# Designing a minibinder against Weissella general stress protein 26

The target is general stress protein 26 from Weissella.

Target sequence: MLENTEERQLMERYLRNSHVFNLATAVDNQPSNRFMFYFTPVEFNDTIYAVSPFDSRKLFEIEQNAQVSFATMPTRVDQGVVTSNTATATVSDRSIRDILPLIQAQIPNWEAIAGDVKDNFVVIEIKFQSAKIFGHQGITSL

Starting binder sequence: SKDDDEMIRIGAFVAVYKFGADPGDTSEEAAKKAEALLEILKNDPEARKEFLKFAKEIHRDLLKS

Here is the predicted structure of the unmutated complex.
């Protein structure tokens, strides 16, 4: 990913101010997608996190094919979209506990919302090599 | 509360993006529809209370999807 440019700073702002993306996966030429939460590390280095129950369909899919695509959903009218078609998703060695501050900052009541499965979540690392941002000025490639 | 406001904001945007946007809406147009919904909820406490229940279900879905 590019160095610390104005465009990279804007991308990071959009990433931190959105909390939801659409993650697309594919196995055997069959695409699938869903909206889900993502979490941006405090020290961002082209990797974001997502969480999933360990028995979900999407985990089977990324195990078979780590290549994924995403597009964020802005949560404010003045924020843009970050997309990437050069992302890979892998199950992280990190546990939920390792990123709990990020989860709680975004979803303060996440344990109640997750309910019975709160102890059965895995962390997904999504690393991307390039991105596009869609804002009021149009499309910018990174 | 601040936490409820953020939960409602995320819920409104997801609701519009999944159910309320017209085909062909840009991301900006969909965002404006979501902000309009938030303004309605700000001015109607009973609607806001009911929408918060829905927003909690959306949050659960986003975690488990």
């Amino acid at each position: 990913m590019l160095e610390n440019t104005e465009e990279r700073q804007l991308m990071e702002r959009y990433l931190r101010n959105s909390h939801v993306f659409n993650l697309a996966t594919a196995v055997d030429n069959q695409p699938s997608n869903r909206f889900m939460f993502y979490f941006t590390p405090v020290e961002f280095n082209d990797t974001i996190y997502a969480v999933s129950p360990f028995d979900s369909r999407k985990l089977f899919e990324i195990e078979q094919n780590a290549q994924v695509s995403f597009a964020t959903m802005p949560t404010r009218v003045d924020q843009g979209v970050v997309t990437s078609n050069t992302a890979t998703a892998t199950v992280s060695d990190r546990s939920i506990r390792d990123i709990l501050p990020l989860i709680q900052a975004q979803i303060p009541n996440w344990e109640a919302i997750a309910g019975d499965v709160k102890d059965n979540f895995v962390v997904i690392e999504i690393k991307f090599q390039s991105a596009k941002i869609f804002g009021h000025q149009g499309i910018t490639s990174l | 509360s601040k936490d409820d406001d953020e939960m409602i904001r995320i819920g409104a945007f997801v609701a519009v993006y999944k159910f309320g946007a017209d085909p062909g809406d840009t991301s900006e147009e969909a965002a404006k529809k979501a902000e309009a919904l938030l303004e309605i909820l700000k001015n109607d406490p009973e609607a806001r209370k009911e929408f918060l229940k829905f927003a909690k279900e959306i949050h659960r879905d986003l975690l488990k999807s």

All structures and effects on binding described here are computed, not measured.

## Binder position 13 and the third helix

Trial 1 changes the binder's phenylalanine 13 to tyrosine and leucine 62 to histidine, and is far inferior to the starting design by the score. Originally, Phe13 rests on target residues Met73 to Arg76, and Leu62 on target Val20, Phe35, Met36 and Phe37. The variant cannot be placed reliably. Polar histidine may suit that greasy patch poorly, but neither change is tested alone.

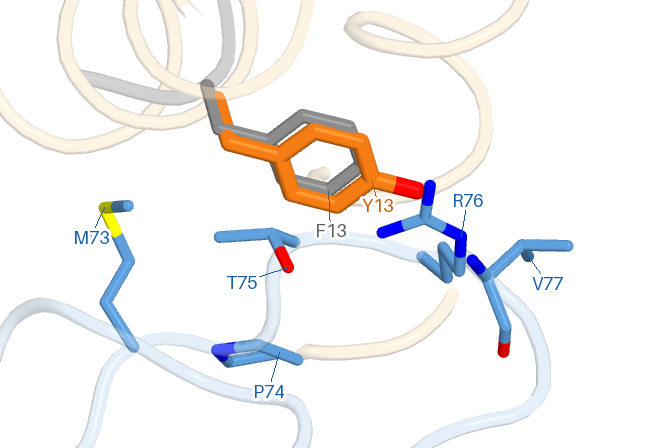
Phenylalanine 13 to tyrosine, overlaid on the earlier pose, with the old side chain gray, the new orange and target Met73 to Val77 blue. Here and below, any dashes link polar atoms that lie close in one sampled model; the text goes by what most predictions agree on, which may be fewer bonds.

Trial 2, phenylalanine 13 to leucine with glutamate 35 to aspartate, is predicted to be harmful. Leu13 keeps target Met73 and Thr75 but loses Pro74 and Arg76, while Asp35, on the second helix, loses target Val77. Both replacements may lack reach.

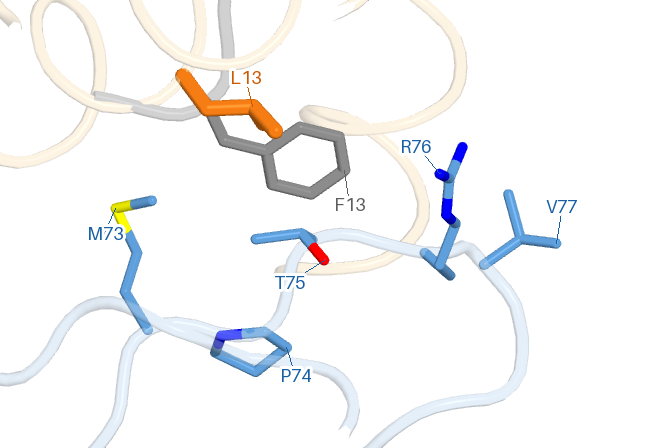
Phenylalanine 13 to leucine, beside target Met73 to Val77.

Trial 3 changes histidine 59 to leucine and lysine 64 to tyrosine, a pair that is superior by the score. Leu59 keeps target Phe37 and Ile113 and adds Pro108. Where lysine meets only target Pro53, Tyr64 also covers Val117 and Phe121 and hydrogen-bonds to the Ala114 backbone. Broader hydrophobic packing probably explains the gain, and both changes enter the current lead.

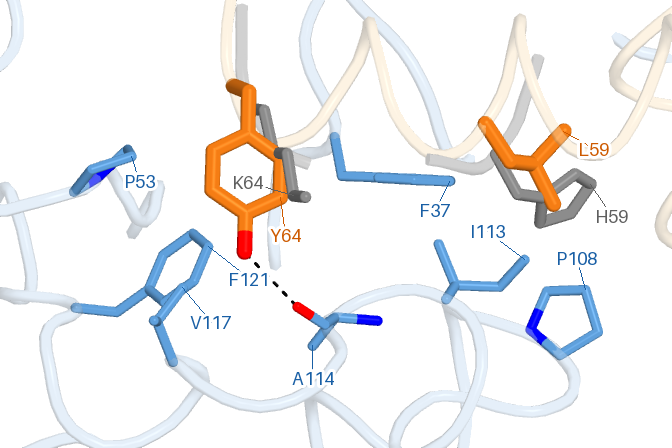
Lysine 64 to tyrosine and histidine 59 to leucine, with target Phe37, Pro53, Ile113 and Phe121.

Trial 4 combines glutamate 6 to leucine, phenylalanine 13 to isoleucine and leucine 62 to phenylalanine, and is predicted to be very harmful. In the current lead, these residues touch target Pro108, the Met73 region and the Phe35 strand, respectively. No dependable pose emerges to separate their effects.

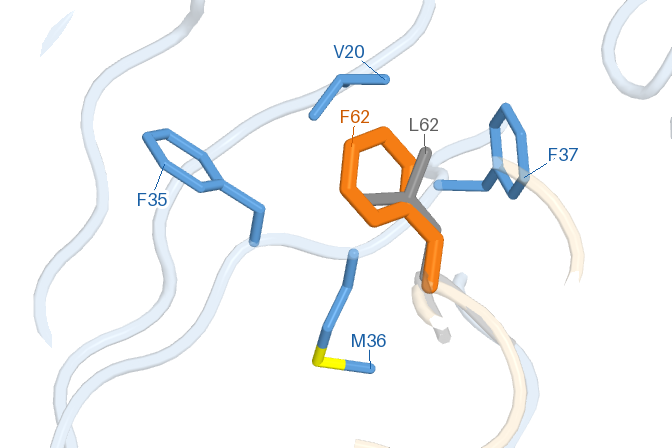
Leucine 62 to phenylalanine, with target Val20 and Phe35 to Phe37.

Trial 5 pairs leucine 62 to phenylalanine with tyrosine 64 to asparagine. By the score it is far inferior, and its placement is uncertain. Phenylalanine may crowd the target's Phe35 strand, while small, polar asparagine is unlikely to replace a ring lying on target Pro53, Val117 and Phe121.

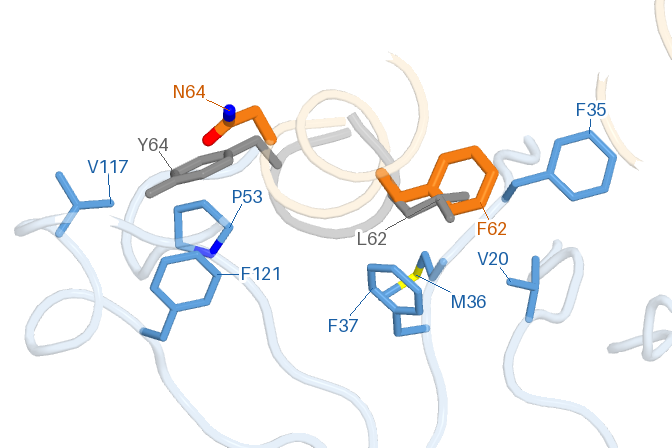
Leucine 62 to phenylalanine and tyrosine 64 to asparagine, with target Phe35, Phe37, Pro53 and Phe121.

## Around target Thr75 and Arg76

In trial 6, arginine 9 to lysine is predicted to be harmful. The binder's Arg9 packs against target Thr75 and Arg76 and hydrogen-bonds to the Thr75 backbone. Lysine loses these contacts yet leaves a positive charge near Arg76, suggesting that arginine's reach and hydrogen bonding offset a repulsion.

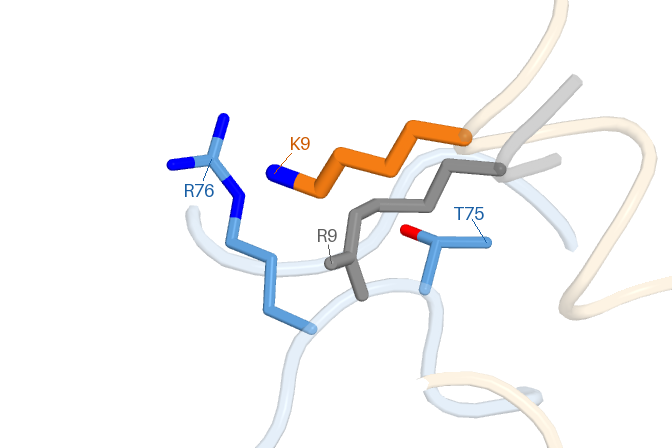
Arginine 9 to lysine, beside target Thr75 and Arg76.

Trial 7 changes isoleucine 10 to valine, lysine 32 to arginine and glutamate 35 to arginine, and is much inferior by the score. Val10 loses target Pro108, and Arg32 finds no lasting partner. Arg35 still touches target Val77 but lacks glutamate's hydrogen bond to its backbone, plausibly because a donor replaces an acceptor.

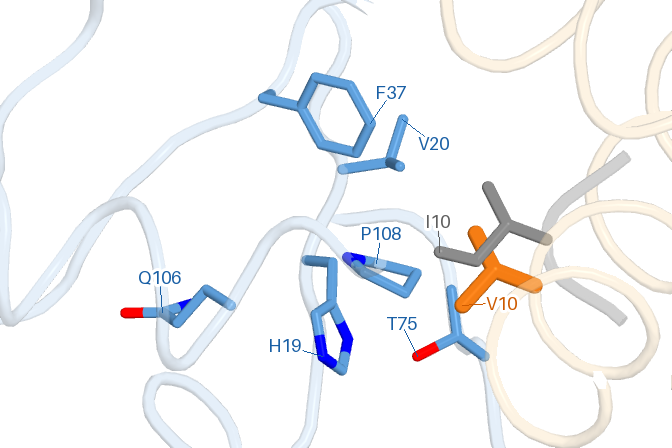
Isoleucine 10 to valine, with target Val20, Thr75 and Pro108.

Trial 8, phenylalanine 13 to glutamate, is predicted to be strongly harmful. Glu13 gains a hydrogen bond to target Thr75 and a salt bridge with Arg76, but leaves Met73 and Pro74. Binder Arg9 and Glu35 also lose their hydrogen bonds to the target backbone. Pairing charges apparently cannot replace the ring's packing.

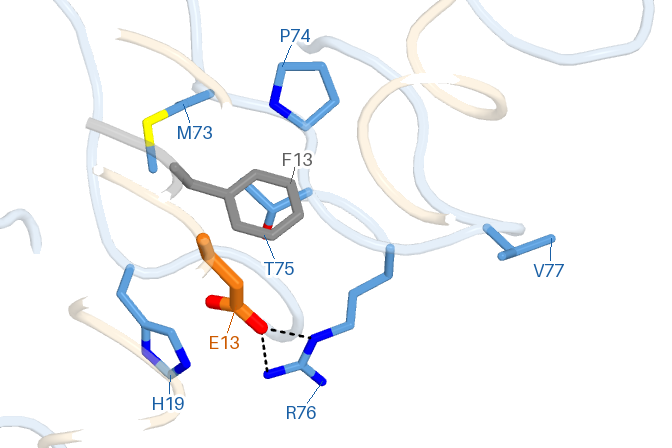
Phenylalanine 13 to glutamate, with target His19 and Met73 to Val77.

Trial 9 brings arginine 9 to serine, serine 27 to glutamine and serine 65 to phenylalanine. It is far inferior by the score, with no trustworthy pose. Ser27 only grazes the target, so likelier causes are losing Arg9's bond to target Thr75 or disturbing the binder's terminal Ser65, which hydrogen-bonds to target Phe35 and Lys58.

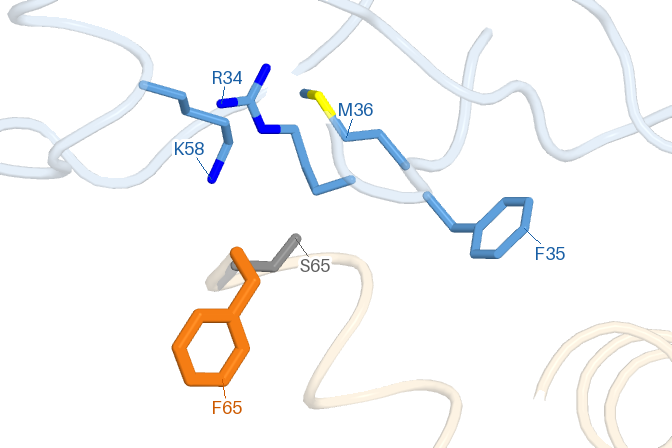
Serine 65 to phenylalanine, with target Arg34, Phe35, Met36 and Lys58.

## The binder's third helix and the middle of its first

In trial 10, leucine 59 to glycine, arginine 60 to phenylalanine and leucine 63 to phenylalanine are together predicted to be very harmful. The original residues all contact target Ile113, and Leu63 also nestles among target Phe37, Trp110 and Phe121. The variant's position is unresolved, but glycine may loosen the helix and the rings may fit poorly.

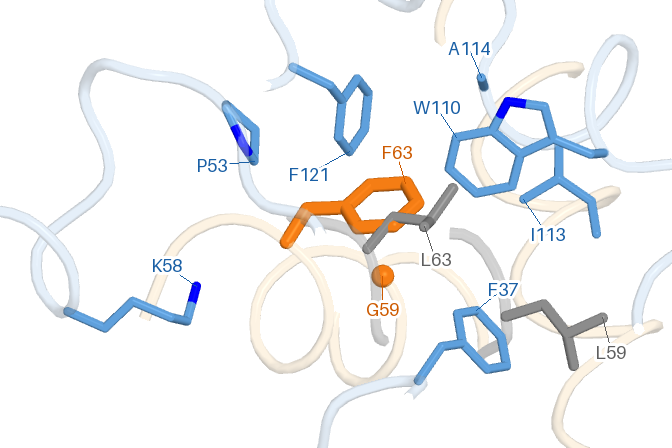
Leucine 63 to phenylalanine and leucine 59 to glycine, with target Phe37, Trp110, Ile113 and Phe121.

Trial 11 changes isoleucine 10 to arginine, phenylalanine 13 to tyrosine and lysine 56 to proline, and is superior by the score. Arg10 trades target Pro108 for packing on Ile107 and a hydrogen bond to the Gln106 backbone. Tyr13 keeps the ring's contacts and adds a bond to the target's Val77 backbone. Pro56 only brushes target Ile113, on which lysine rests. The new hydrogen bonds may account for the gain, though no change is isolated. All three pass into the current lead, casting suspicion on histidine in trial 1.

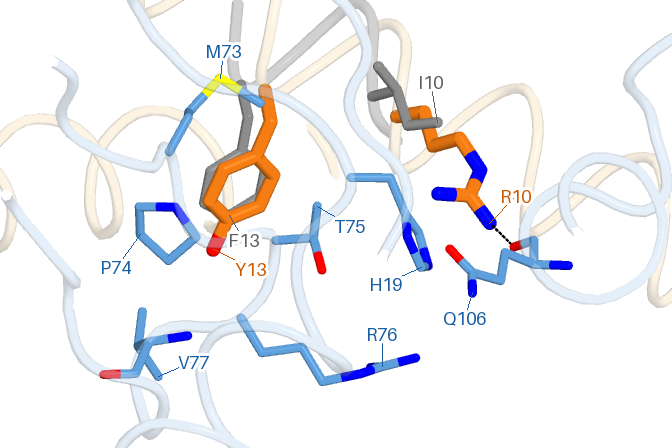
Phenylalanine 13 to tyrosine and isoleucine 10 to arginine, with target Met73 to Val77 and Gln106.

Trial 12, arginine 10 to alanine with tyrosine 13 to methionine, is predicted to be severely harmful. No reliable complex results, and neither new side chain can donate the former hydrogen bonds to target Gln106 and Val77.

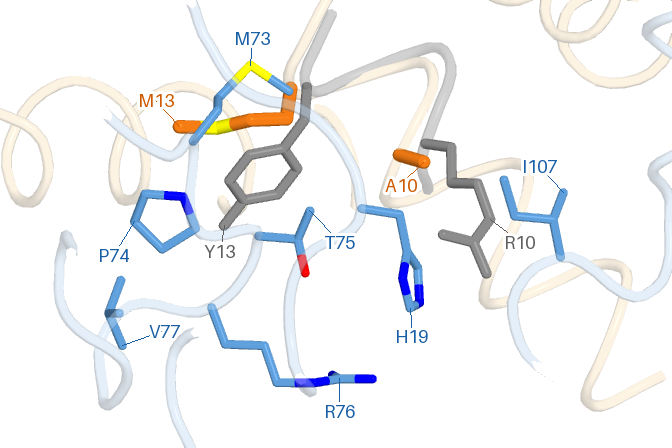
Tyrosine 13 to methionine and arginine 10 to alanine, with target Met73 to Val77 and Ile107.

## The binder's flanks around target Pro74 to Val77

In trial 13, serine 27 to isoleucine is inferior by the score. The larger side chain firms up a glancing contact with target Val81, but binder Arg10 and Tyr13 lose their bonds to the target backbone. Bulk on the second helix may displace the first.

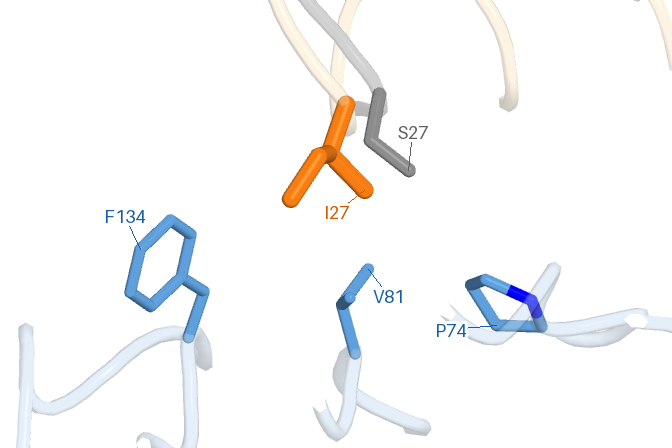
Serine 27 to isoleucine, with target Pro74, Val81 and Phe134.

Trial 14 changes alanine 31 to tyrosine, which is predicted to be harmful. Alanine sits against target Val77, whereas the ring lies on Pro74. Binder Tyr17 loses that proline, and binder Tyr13 loses target Arg76 and Val77, which suggests crowding around the loop.

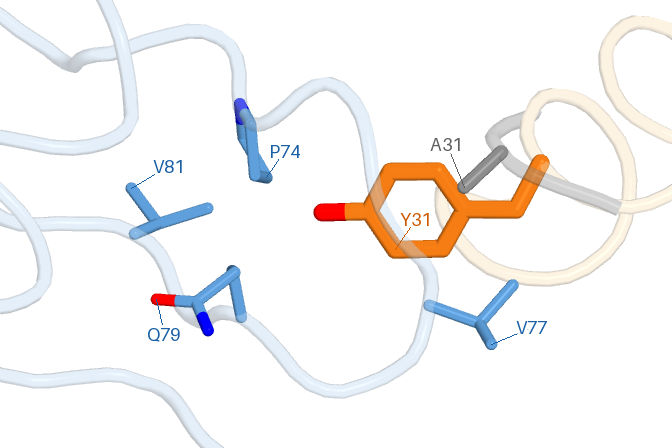
Alanine 31 to tyrosine, with target Pro74, Val77, Gln79 and Val81.

Trial 15, glutamate 6 to arginine with arginine 9 to alanine, is far inferior by the score. Glu6's salt bridge with target Arg76 and Arg9's bond to target Thr75 disappear, and neither replacement makes steady contact. Binder Arg10 also releases target Gln106, so the first helix seems less well anchored.

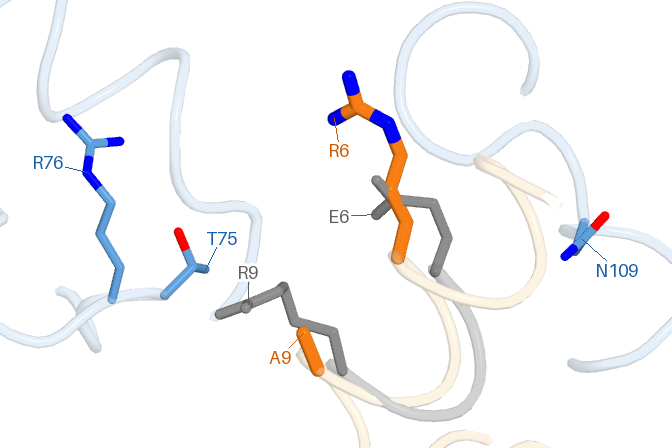
Arginine 9 to alanine and glutamate 6 to arginine, with target Thr75, Arg76 and Asn109.

In trial 16, glutamate 35 to leucine is predicted to be very harmful, and the pose becomes uncertain. Glu35's packing on target Val77 does not explain so large an effect. Its negative charge may matter near target Arg76.

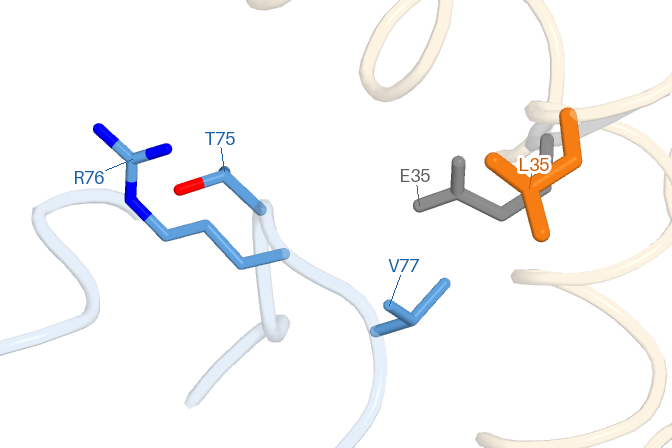
Glutamate 35 to leucine, beside target Thr75, Arg76 and Val77.

## The surface around target Phe35 and Phe37

Trial 17 changes methionine 7 to glutamate, lysine 32 to tyrosine and leucine 63 to glycine. The result is inferior by the score. Position 7 loses target Asn109 and Ile113, and position 63 loses target Phe37, Trp110, Ala114 and Phe121. The binder docks differently, with its Tyr32 now on target Trp110, Ile113 and Phe121, perhaps partly replacing the missing leucine.

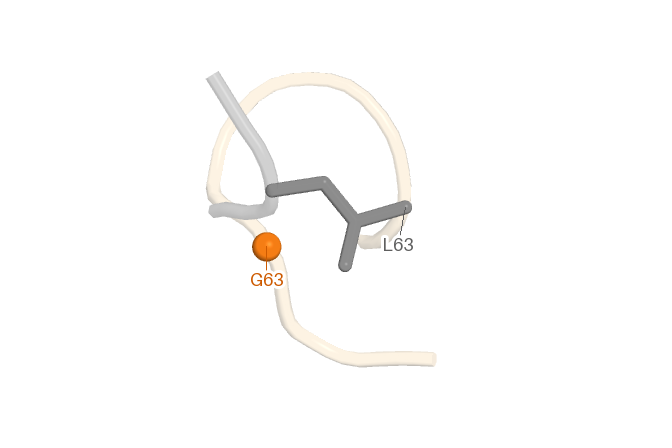
Leucine 63 to glycine, with the old binder overlaid on the new pose and no target residue near enough to draw.

Trial 18, arginine 10 to lysine with leucine 62 to isoleucine, is predicted to be strongly harmful. Ile62 keeps leucine's contacts and adds target Met36. Lys10, however, loses the bond to target Gln106, and binder Tyr13 loses its bond to target Val77. The contacts point toward lysine, although isoleucine's branching could also shift the binder.

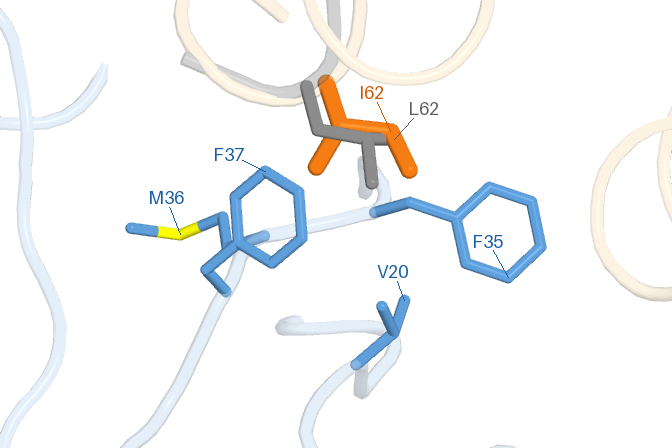
Leucine 62 to isoleucine, with target Val20 and Phe35 to Phe37.

In trial 19, tyrosine 17 to phenylalanine is predicted to be helpful and joins the current lead. Either ring lies on target Phe35, Met73 and Pro74, and binder Glu6 loses its salt bridge with target Arg76, so the contacts do not explain the gain. This nonpolar patch may simply prefer a ring without a hydroxyl.

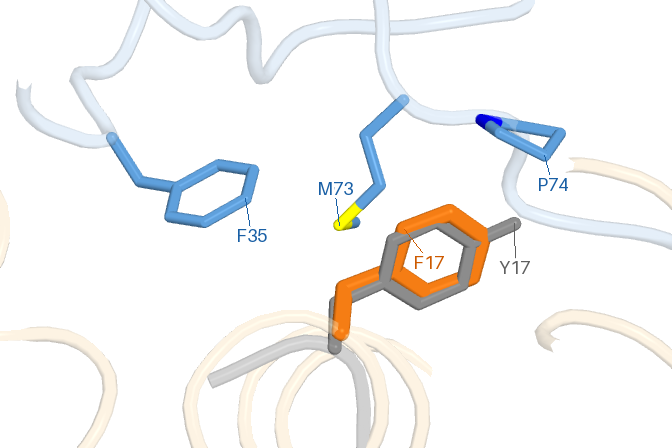
Tyrosine 17 to phenylalanine, with target Phe35, Met73 and Pro74.

## The whole interface

The best design comes from trial 19 and is far superior to the start by the score. Its new residues are Arg10, Tyr13, Phe17, Pro56, Leu59 and Tyr64.

Final binder sequence: SKDDDEMIRRGAYVAVFKFGADPGDTSEEAAKKAEALLEILKNDPEARKEFLKFAPEILRDLLYS

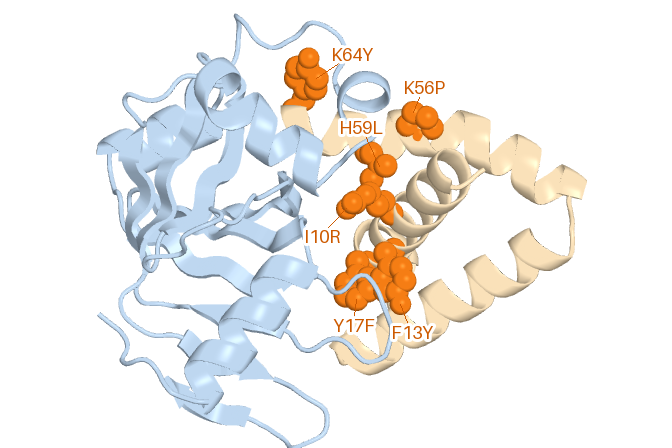
The final complex, with the target pale blue, the binder pale orange and side chains that differ from the start as orange spheres.

The predictions favor a hydrophobic third helix, with binder leucines 59, 62 and 63 around target Phe37, and binder Tyr64 on target Pro53 and Phe121. On the first helix, they favor tyrosine at 13 and phenylalanine at 17, both over target Met73 and Pro74. The favored polar side chains mainly engage the target's backbone: binder Arg9, Arg10, Tyr13 and Ser65 reach target Thr75, Gln106, Val77 and Phe35, respectively.

Single changes argue against lysine at binder position 9, glutamate at 13, bulk at 27 or 31, and leucine in place of Glu35. Replacing Leu62 or Leu63 and shortening Arg10 are also disfavored, though that evidence comes only from combined changes.